Designing a minibinder for an acidic face of a DUF1735 protein

A protein surface crowded with carboxylates is an awkward thing to bind. Acidic side chains are well served by water, and a partner that covers them has to make up for the hydration they lose. The site here, on a DUF1735 domain-containing protein from Weeksellaceae, poses that problem: its strands carry several aspartates and a glutamate around a methionine and a tyrosine, with a loop alongside.

The target sequence is: MKKYFIFALMGVFSLGAMVSCNDRNDEVIVQNPDNDTYSVVLDINNVNFSIDPANPQSGSIERTFNKPLVDTDVVLIYRKAVSTTDGSPVWQSIPRSIYFGSNVLDYDFDFSRNDIMIYADGNYALSTTPEYISGQTFRVVLVPASQGGKNANVDYSDYNSVIRYFKIDDTKVKTL

The starting design, a helical minibinder of 64 residues, is: DSAMRLWLHQLRKKPQNIPIAKRVLGVPELSDRLEDLEKVLDKMSPERVTELYVEFMKKVNEAQ

The two are predicted to dock like this:
């Protein structure tokens, strides 16, 4: 059954019991009473959108998690934008629209327990703007249910606020 | 992924195309709820879902 597409309408929210039972990607942690202790930061580095052969205005990136999500409350995705003048990366939340001339490009995503899809949809043929569809980097932040994210009054569009509020160690990033 | 994921993504992005989808799927009287459209697609083989997705997008582009 292909029900995950309908339930993926919630996009940024957990579709099932998703948690890292080991609390971090690179380390096994001793038992945790709330079934989850840590958030995970995953990078999708330097990838090209696959343009939909039936629709030149739409493209996607698919990635499969190394382990099925078990107890994640929130899935957040940020696109790496052009760096600041000092070379620091700028992380822009998606969903997001980019406007240029009469054109628009929308980034969006959905996810399941096993995978994510990142979408680019425009009102123009995507192949004409390789700067938006080629060599793209996305950062995925998995916020576990034990962090109380449903009650948090945090601006999820602000990467630094998310990292600070949930006490995420973004110096330990895994590649997805 | 499967054409099902692409169907639902396109319809979520542009709900004004749901009437075209219903005609391509042969269910013009169906509600506009995406859950109902998914049930129709779930009864089809993956190959048929892909075929109809291509037809759907062709008609969407022709309607532009």
């Amino acid at each position: 059954m292909k029900k995950y597409f309908i339930f993926a309408l919630m996009g940024v929210f957990s579709l099932g019991a998703m948690v890292s039972c080991n609390d971090r990607n690179d380390e096994v942690i001793v038992q945790n009473p709330d079934n989850d202790t840590y958030s995970v930061v995953l990078d999708i580095n330097n990838v090209n959108f696959s343009i939909d052969p039936a629709n030149p205005q739409s493209g996607s990136i698919e990635r499969t998690f190394n382990k099925p999500l078990v107890d994640t409350d929130v899935v957040l995705i940020y696109r790496k934008a052009v760096s600041t003048t000092d070379g620091s990366p700028v992380w822009q939340s998606i969903p997001r629209s980019i406007y240029f001339g009469s054109n628009v490009l929308d980034y969006d995503f959905d996810f399941s327990r096993n995978d994510i899809m990142i979408y680019a949809d425009g009102n123009y043929a995507l192949s004409t703007t390789p700067e938006y569809i080629s060599g793209q980097t996305f950062r995925v932040v998995l916020v576990p249910a034990s962090q109380g994210g449903k009650n948090a009054n945090v601006d999820y569009s602000d990467y630094n606020s998310v990292i600070r509020y949930f006490k995420i160690d973004d110096t330990k990033v895994k590649t997805l | 992924d499967s054409a099902m994921r692409l169907w639902l993504h396109q319809l979520r992005k542009k709900p004004q195309n749901i009437p075209i989808a219903k005609r391509v799927l042969g269910v013009p009287e169906l509600s506009d709820r995406l859950e109902d459209l998914e049930k129709v697609l779930d009864k089809m083989s993956p190959e048929r879902v892909t075929e109809l997705y291509v037809e759907f997008m062709k008609k969407v582009n022709e309607a532009q």

All structures and outcomes here are computed predictions, with no measured affinities behind them.

At the start, the binder's first helix lies against the target's strands. Its Arg5 forms salt bridges with target Asp110 and Asp115 and rests on Met117. Binder His9 sits against target Tyr119 and Asp121, hydrogen bonding to the latter. Binder Gln10 hydrogen bonds to target Ser58, and binder Lys13 pairs with target Asp106. From the binder's fourth helix, Tyr53 and Met57 cover the target loop at Asp52, Ala54 and Asn55. Each variant is built on the best design so far and compared with it.

The first variant combines R5F in the first helix with E38F in the third, and it comes out far behind in the prediction. Phenylalanine cannot replace the salt bridges from binder Arg5 to target Asp110 and Asp115, whereas binder Glu38 only grazes target Lys2 to begin with. That makes the lost arginine the likelier cause, but the variant cannot be placed reliably on the target, so its contacts are unknown.

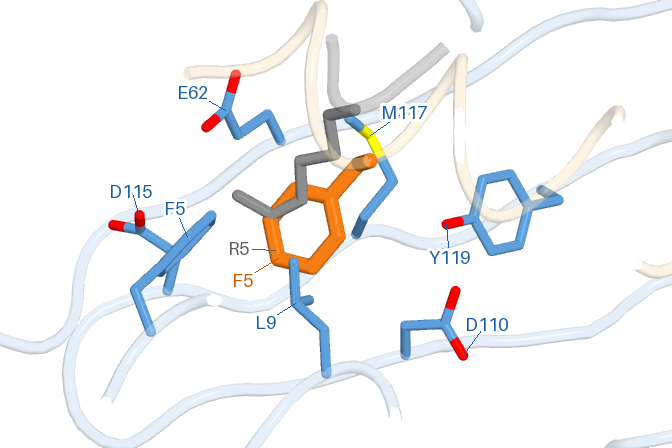
R5F near target Asp110, Asp115 and Met117, with the old side chain in gray, the new one in orange and target residues in blue. Throughout, dashed lines are the polar contacts of just the one model drawn; the description keeps to bonds found in a majority of the models.

With R5K and H9Y together, predicted affinity is lower. The binder shifts, and its Lys5 keeps target Asp115 and Met117 but pairs with Glu62 in place of Asp110. Binder Tyr9 still leans on target Tyr119, yet loses the histidine's hydrogen bond and packing with Asp121. Both substitutions look conservative, one keeping a charge and the other a ring, and either could be responsible.

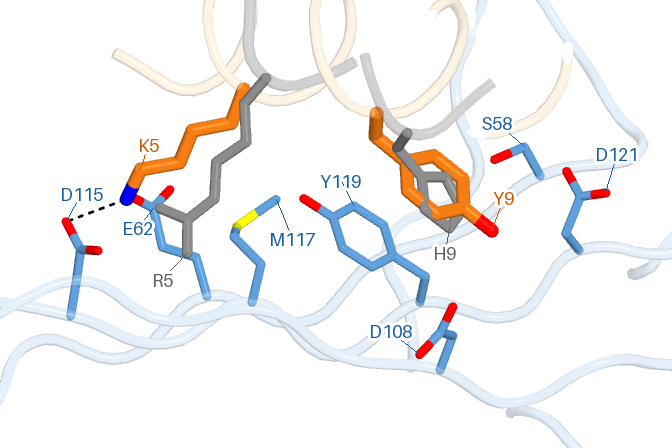
R5K and H9Y among target Glu62, Asp115, Met117, Tyr119 and Asp121.

M4E, alone in the first helix, comes out ahead in the prediction. Neither methionine nor glutamate makes a lasting contact with the target here, so the contacts offer no explanation. One possibility is that glutamate suits the start of a helix, where negative charge interacts well with the helix dipole. M4E is carried forward.

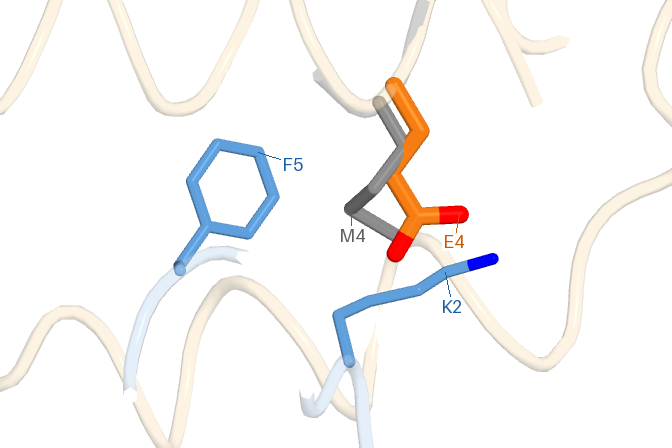
M4E with target Lys2 and Phe5.

Pairing Q10Y with Y53T makes predicted affinity much lower. In the best design so far, binder Gln10 hydrogen bonds to target Ser58 and Asp121, while binder Tyr53 hydrogen bonds to target Asp52 and lies against Asp52 and Ala54. The variant has no dependable bound arrangement. Tyrosine may be too bulky for the glutamine's place and threonine too short to reach the loop, but their effects cannot be separated.

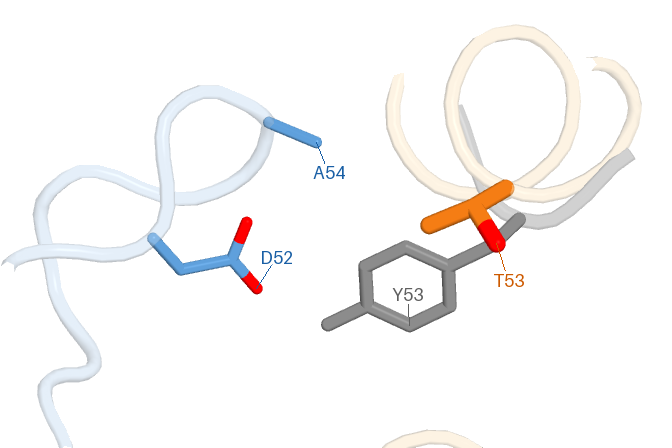
Y53T beside target Asp52 and Ala54, with the variant laid onto the earlier design's pose.

The variant with K13R and N61Q has higher predicted affinity. Binder Lys13 forms a salt bridge only with target Asp106, whereas Arg13 bridges to both Asp106 and Asp121, as its broad guanidinium group allows. In the fourth helix, binder Asn61 only brushes target Ala54 and Asn55; glutamine, longer by one methylene, hydrogen bonds to the backbone of Ala54. Either new interaction could explain the gain, and both substitutions join M4E in the best design so far.

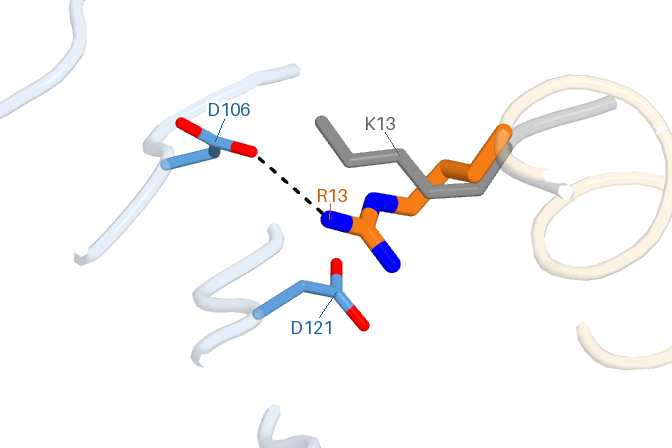
K13R with target Asp106 and Asp121.

D1E, at the binder's amino terminus, leaves predicted affinity about the same. Neither acid holds a steady contact with the target, and lengthening the side chain while keeping its charge appears to matter little. The binder keeps Asp1.

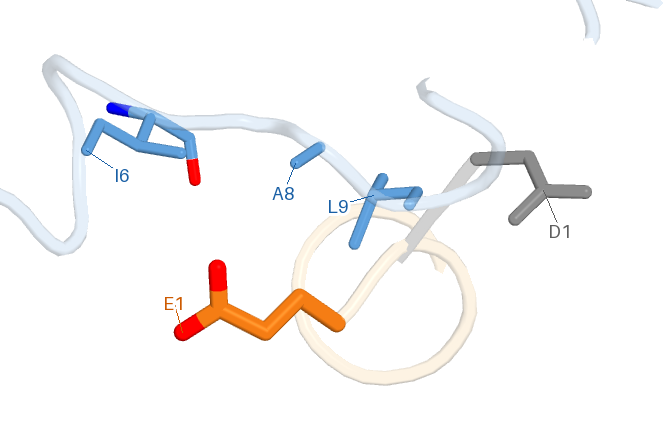
D1E near target Ile6, Ala8 and Leu9, with the old binder laid onto the new pose.

R5P puts the design far behind in the prediction, and no trustworthy complex emerges. Proline offers nothing like the reach and charge that binder Arg5 brings to target Asp110, Asp115 and Met117. It also lacks a backbone amide hydrogen and can distort a helix. This single substitution shows that position 5 is sensitive, although the cost may come from the backbone as well as the side chain.

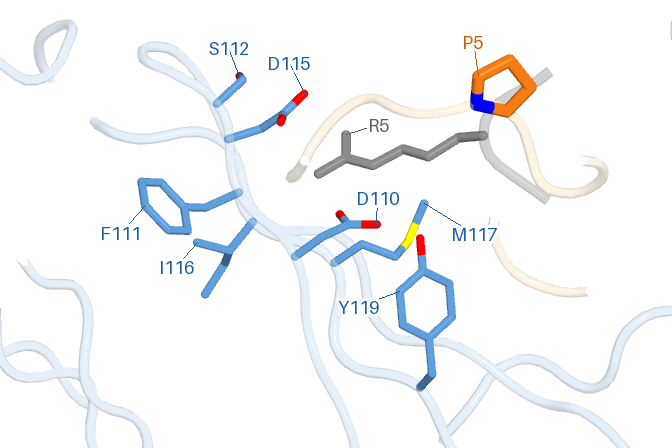
R5P near target Asp110, Asp115 and Met117, with the variant laid onto the earlier design's pose.

When Q10M is combined with D42K, predicted affinity is much lower. Methionine is close to glutamine in size but has no amide, and the hydrogen bonds to target Ser58 and Asp121 give way to faint contact with those residues and Asn55. Binder position 42, in the third helix, has no regular partner before or after. A new hydrogen bond from binder Ser2 to target Glu62 does not make up the difference. The missing amide is the more direct explanation, though the charge reversal may contribute.

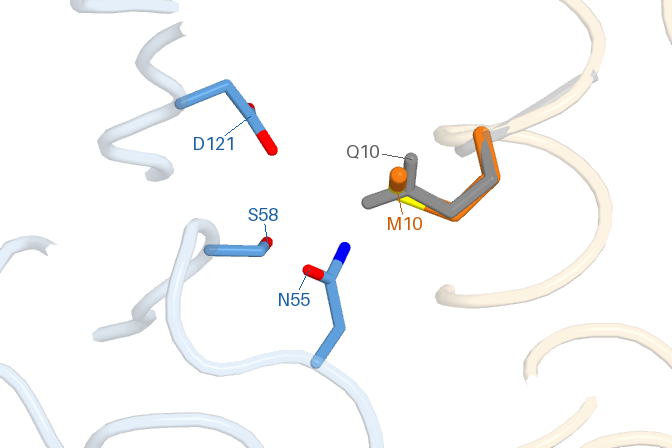
Q10M with target Asn55, Ser58 and Asp121.

V54F and M57L, both in the fourth helix, come out far behind in the prediction. Binder Phe54 presses on target Ala54, which the valine hardly reaches, while binder Leu57 keeps target Asn55 but gives up Ala54. The binder moves, its Tyr53 stops packing against target Asp52 and Ala54, and its Gln61 loses the backbone hydrogen bond. The fit against this loop seems to depend on shape, since both replacements are still hydrophobic.

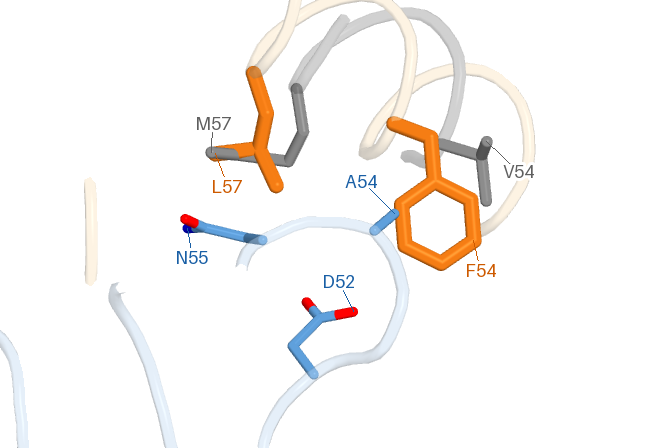
V54F and M57L beside target Asp52, Ala54 and Asn55.

A variant carrying L6I and K39E comes out ahead in the prediction. Binder Leu6 skims target Asp52 and Tyr119, and Ile6 just as lightly meets Asp52 and Ser60. Binder position 39, in the third helix, makes no persistent contact with either charge. The pose adjusts, and binder Ser2 gains a hydrogen bond to target Glu62. Better seating of the first helix is a possible reason, but that same bond appears with Q10M and D42K, so it guarantees nothing. Both L6I and K39E are carried forward.

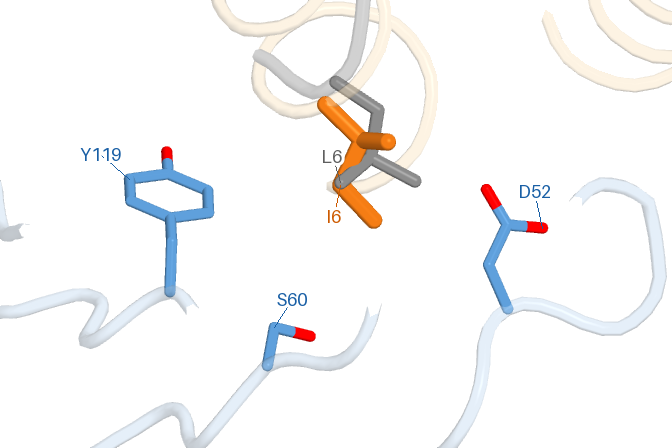
L6I with target Asp52, Ser60 and Tyr119.

Predicted affinity is much lower for H9F together with E38F. Binder Phe9 lies against target Asp108, Tyr119 and Asp121 but cannot make the histidine's hydrogen bond to Asp121. Binder Phe38 only grazes target Tyr4 and Ile6, much as the glutamate grazes Tyr4. The binder shifts and its Arg13 adds packing against target Asp106. A plausible reading is that covering carboxylates with a nonpolar ring costs more than the added contact returns.

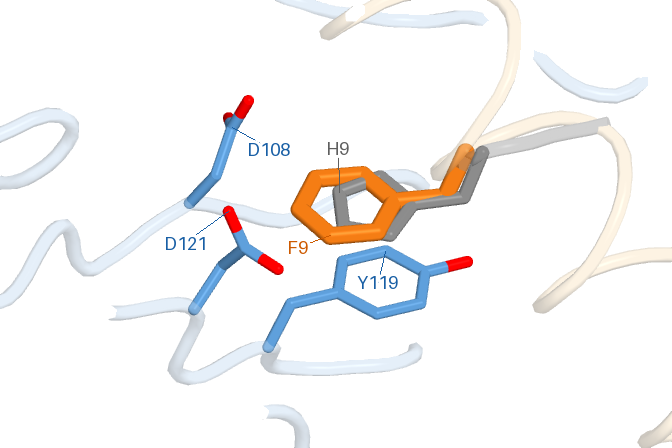
H9F with target Asp108, Tyr119 and Asp121.

E4D with H9W also falls far behind in the prediction. Binder Trp9 spreads over target Asp108, Tyr119 and Asp121, and its hydrogen bond goes to Asp108 instead of Asp121. The pose changes, and binder Ser2 lets go of target Glu62. The larger ring may displace the helix despite having a hydrogen bond donor. Binder Asp4, like Glu4, has no steady partner, though an effect on the helix itself is possible.

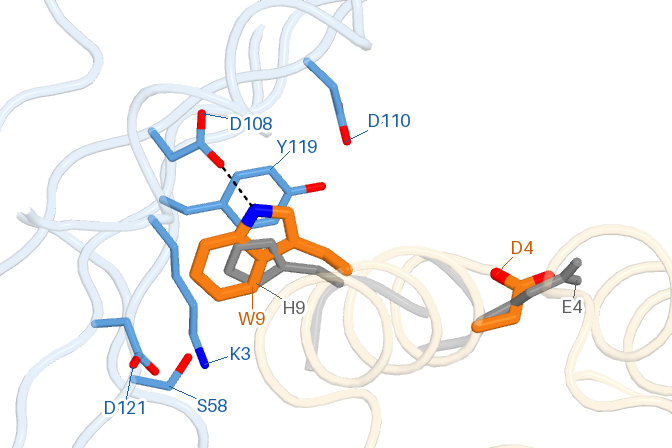
H9W and E4D with target Lys3, Asp108, Tyr119 and Asp121.

On its own, E4W gives lower predicted affinity. Binder Trp4 settles against target Tyr4, a contact that the glutamate lacks, and the binder changes position. The new packing may draw it away from a better arrangement, or the helix may miss its glutamate. The second idea also fits the earlier comparison with methionine.

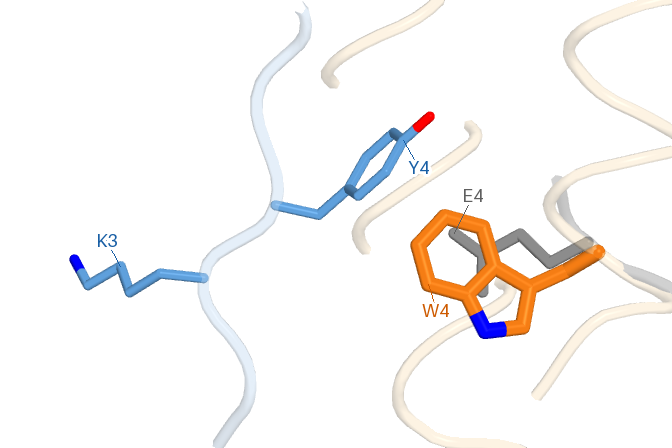
E4W near target Lys3 and Tyr4.

L34I, in the third helix, comes out roughly level in the prediction. The pose moves, but neither isomer engages the target consistently, which may be why the swap makes little difference. The binder retains Leu34.

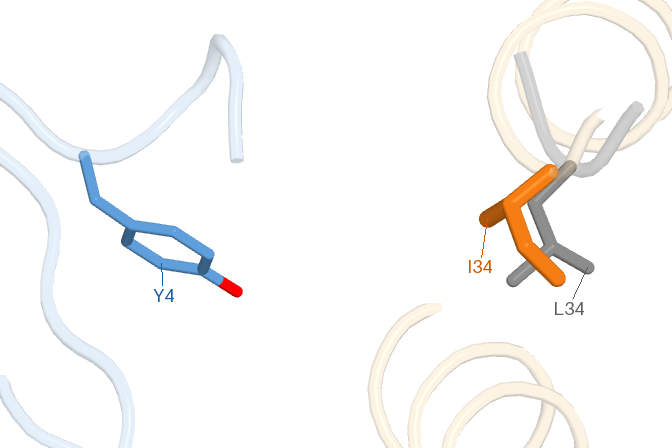
L34I with target Tyr4.

Combining R5K with E35Y leaves the design behind in the prediction. Binder Lys5 again trades target Asp110 for Glu62 while keeping Asp115 and Met117. In the third helix, binder Glu35 rests on target Tyr4, and Tyr35 loses that contact. In the shifted pose binder Arg12 pairs with target Asp110, without restoring the predicted affinity. Both lysine variants suggest that charge alone does not replace arginine, though neither tests R5K by itself.

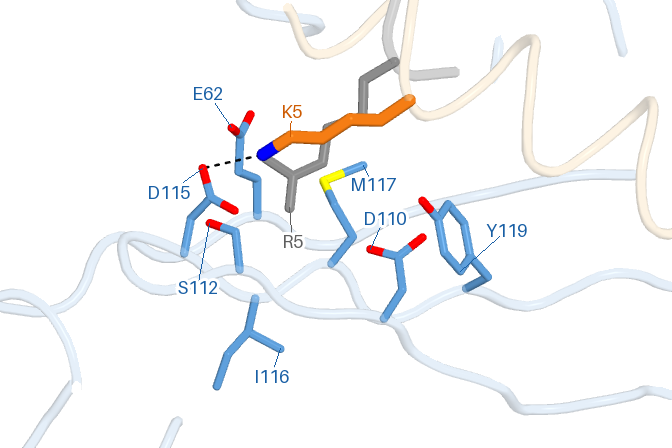
R5K among target Glu62, Asp110, Asp115 and Met117.

For H9F paired with E38I, predicted affinity is lower. Binder Phe9 again covers target Asp108, Tyr119 and Asp121 without the hydrogen bond. Binder Ile38 makes firmer contact than the glutamate, lying against target Lys2 and Tyr4, and as the pose shifts, binder Leu8 meets target Tyr4 and binder Arg13 packs against target Asp106. The loss is smaller than with H9F and E38F. Those variants differ only at position 38, so isoleucine is better tolerated than phenylalanine in this setting, perhaps through its closer packing.

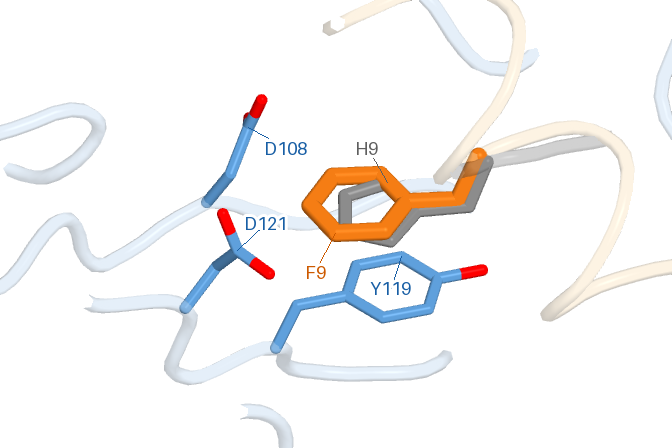
H9F beside target Asp108, Tyr119 and Asp121.

D42E leaves predicted affinity essentially unchanged. The binder repositions, and its longer Glu42 reaches target Lys2, where the aspartate has no lasting contact. Touching the end of the target chain here seems to be worth little, and the substitution is not kept.

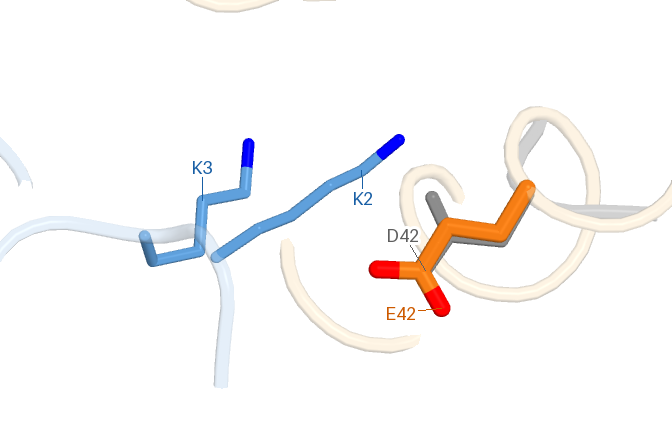
D42E near target Lys2 and Lys3.

With H9V alone, the design comes out far behind in the prediction. Binder Val9 still touches target Tyr119 but cannot hydrogen bond to Asp121. In the altered pose, binder Arg5 gains packing against target Tyr4 and a hydrogen bond to Tyr119, binder Arg12 pairs with target Asp108, and binder Ser2 loses target Glu62. Here the cost belongs to position 9. Every replacement tried there, large or small, lacks the bond to target Asp121, which suggests that this bond is much of the histidine's value.

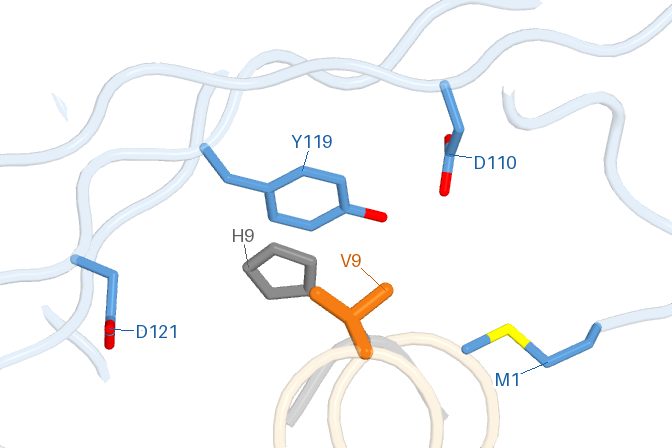
H9V with target Asp110, Tyr119 and Asp121.

R5N together with E35W makes predicted affinity much lower, and the binder finds no reliable placement. Asparagine is short and neutral, so it cannot reproduce the salt bridges to target Asp110 and Asp115. Tryptophan meanwhile replaces the binder glutamate that rests on target Tyr4. Both may matter, but the result agrees with every other variant that gives up binder Arg5.

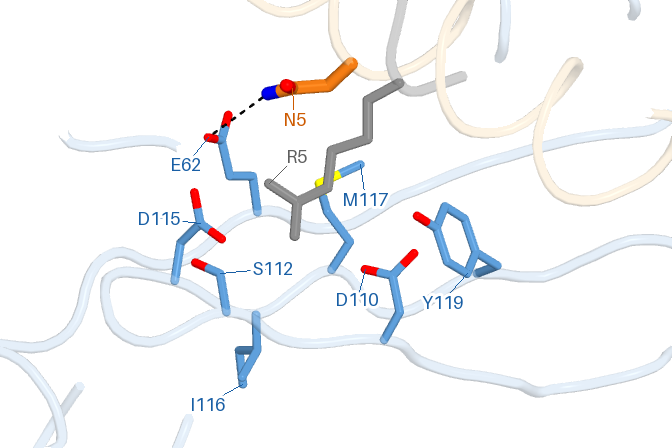
R5N among target Glu62, Asp110, Asp115 and Met117.

The best design overall carries M4E, L6I, K13R, K39E and N61Q. It comes out far ahead of the starting design in the prediction, and its interface is modelled with confidence.

Its sequence is: DSAERIWLHQLRRKPQNIPIAKRVLGVPELSDRLEDLEEVLDKMSPERVTELYVEFMKKVQEAQ

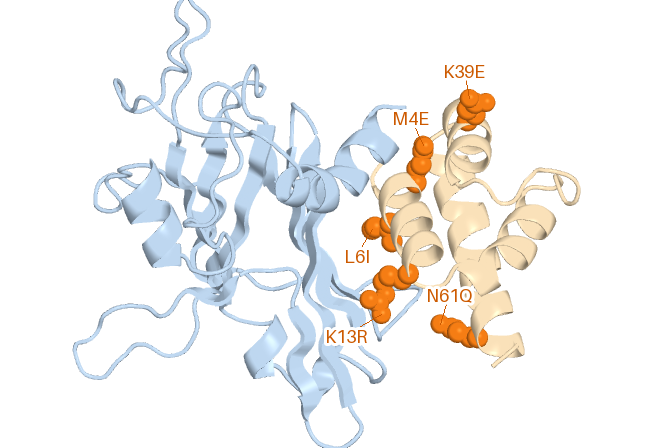
The whole final complex, with the target in pale blue, the binder in pale orange and the side chains that differ from the start as orange spheres.

The predictions favor a binder whose first helix meets the acidic strands with well-matched polar groups. That means arginine at position 5 for target Asp110, Asp115 and Met117, histidine at 9 to rest on target Tyr119 and bond to Asp121, and glutamine at 10 for target Ser58 and Asp121. Arginine at 13, spanning target Asp106 and Asp121, is favored together with glutamine at 61, which reaches the backbone of target Ala54. Binder Tyr53 and Met57 complete the fit against the loop, although each is tested only alongside another substitution.

At the edges, binder Ser2 bonds to target Glu62 and binder Glu35 lies against target Tyr4. The predictions also prefer binder Glu4, and Ile6 together with Glu39, for reasons that the contacts leave open. They disfavor variants that replace binder Arg5, give up the hydrogen bonds to target Asp121, or reshape the side chains facing the loop. No variant that introduces an aromatic side chain comes out ahead, even when it adds packing, so on this surface the predictions favor giving the covered carboxylates polar partners over adding hydrophobic bulk.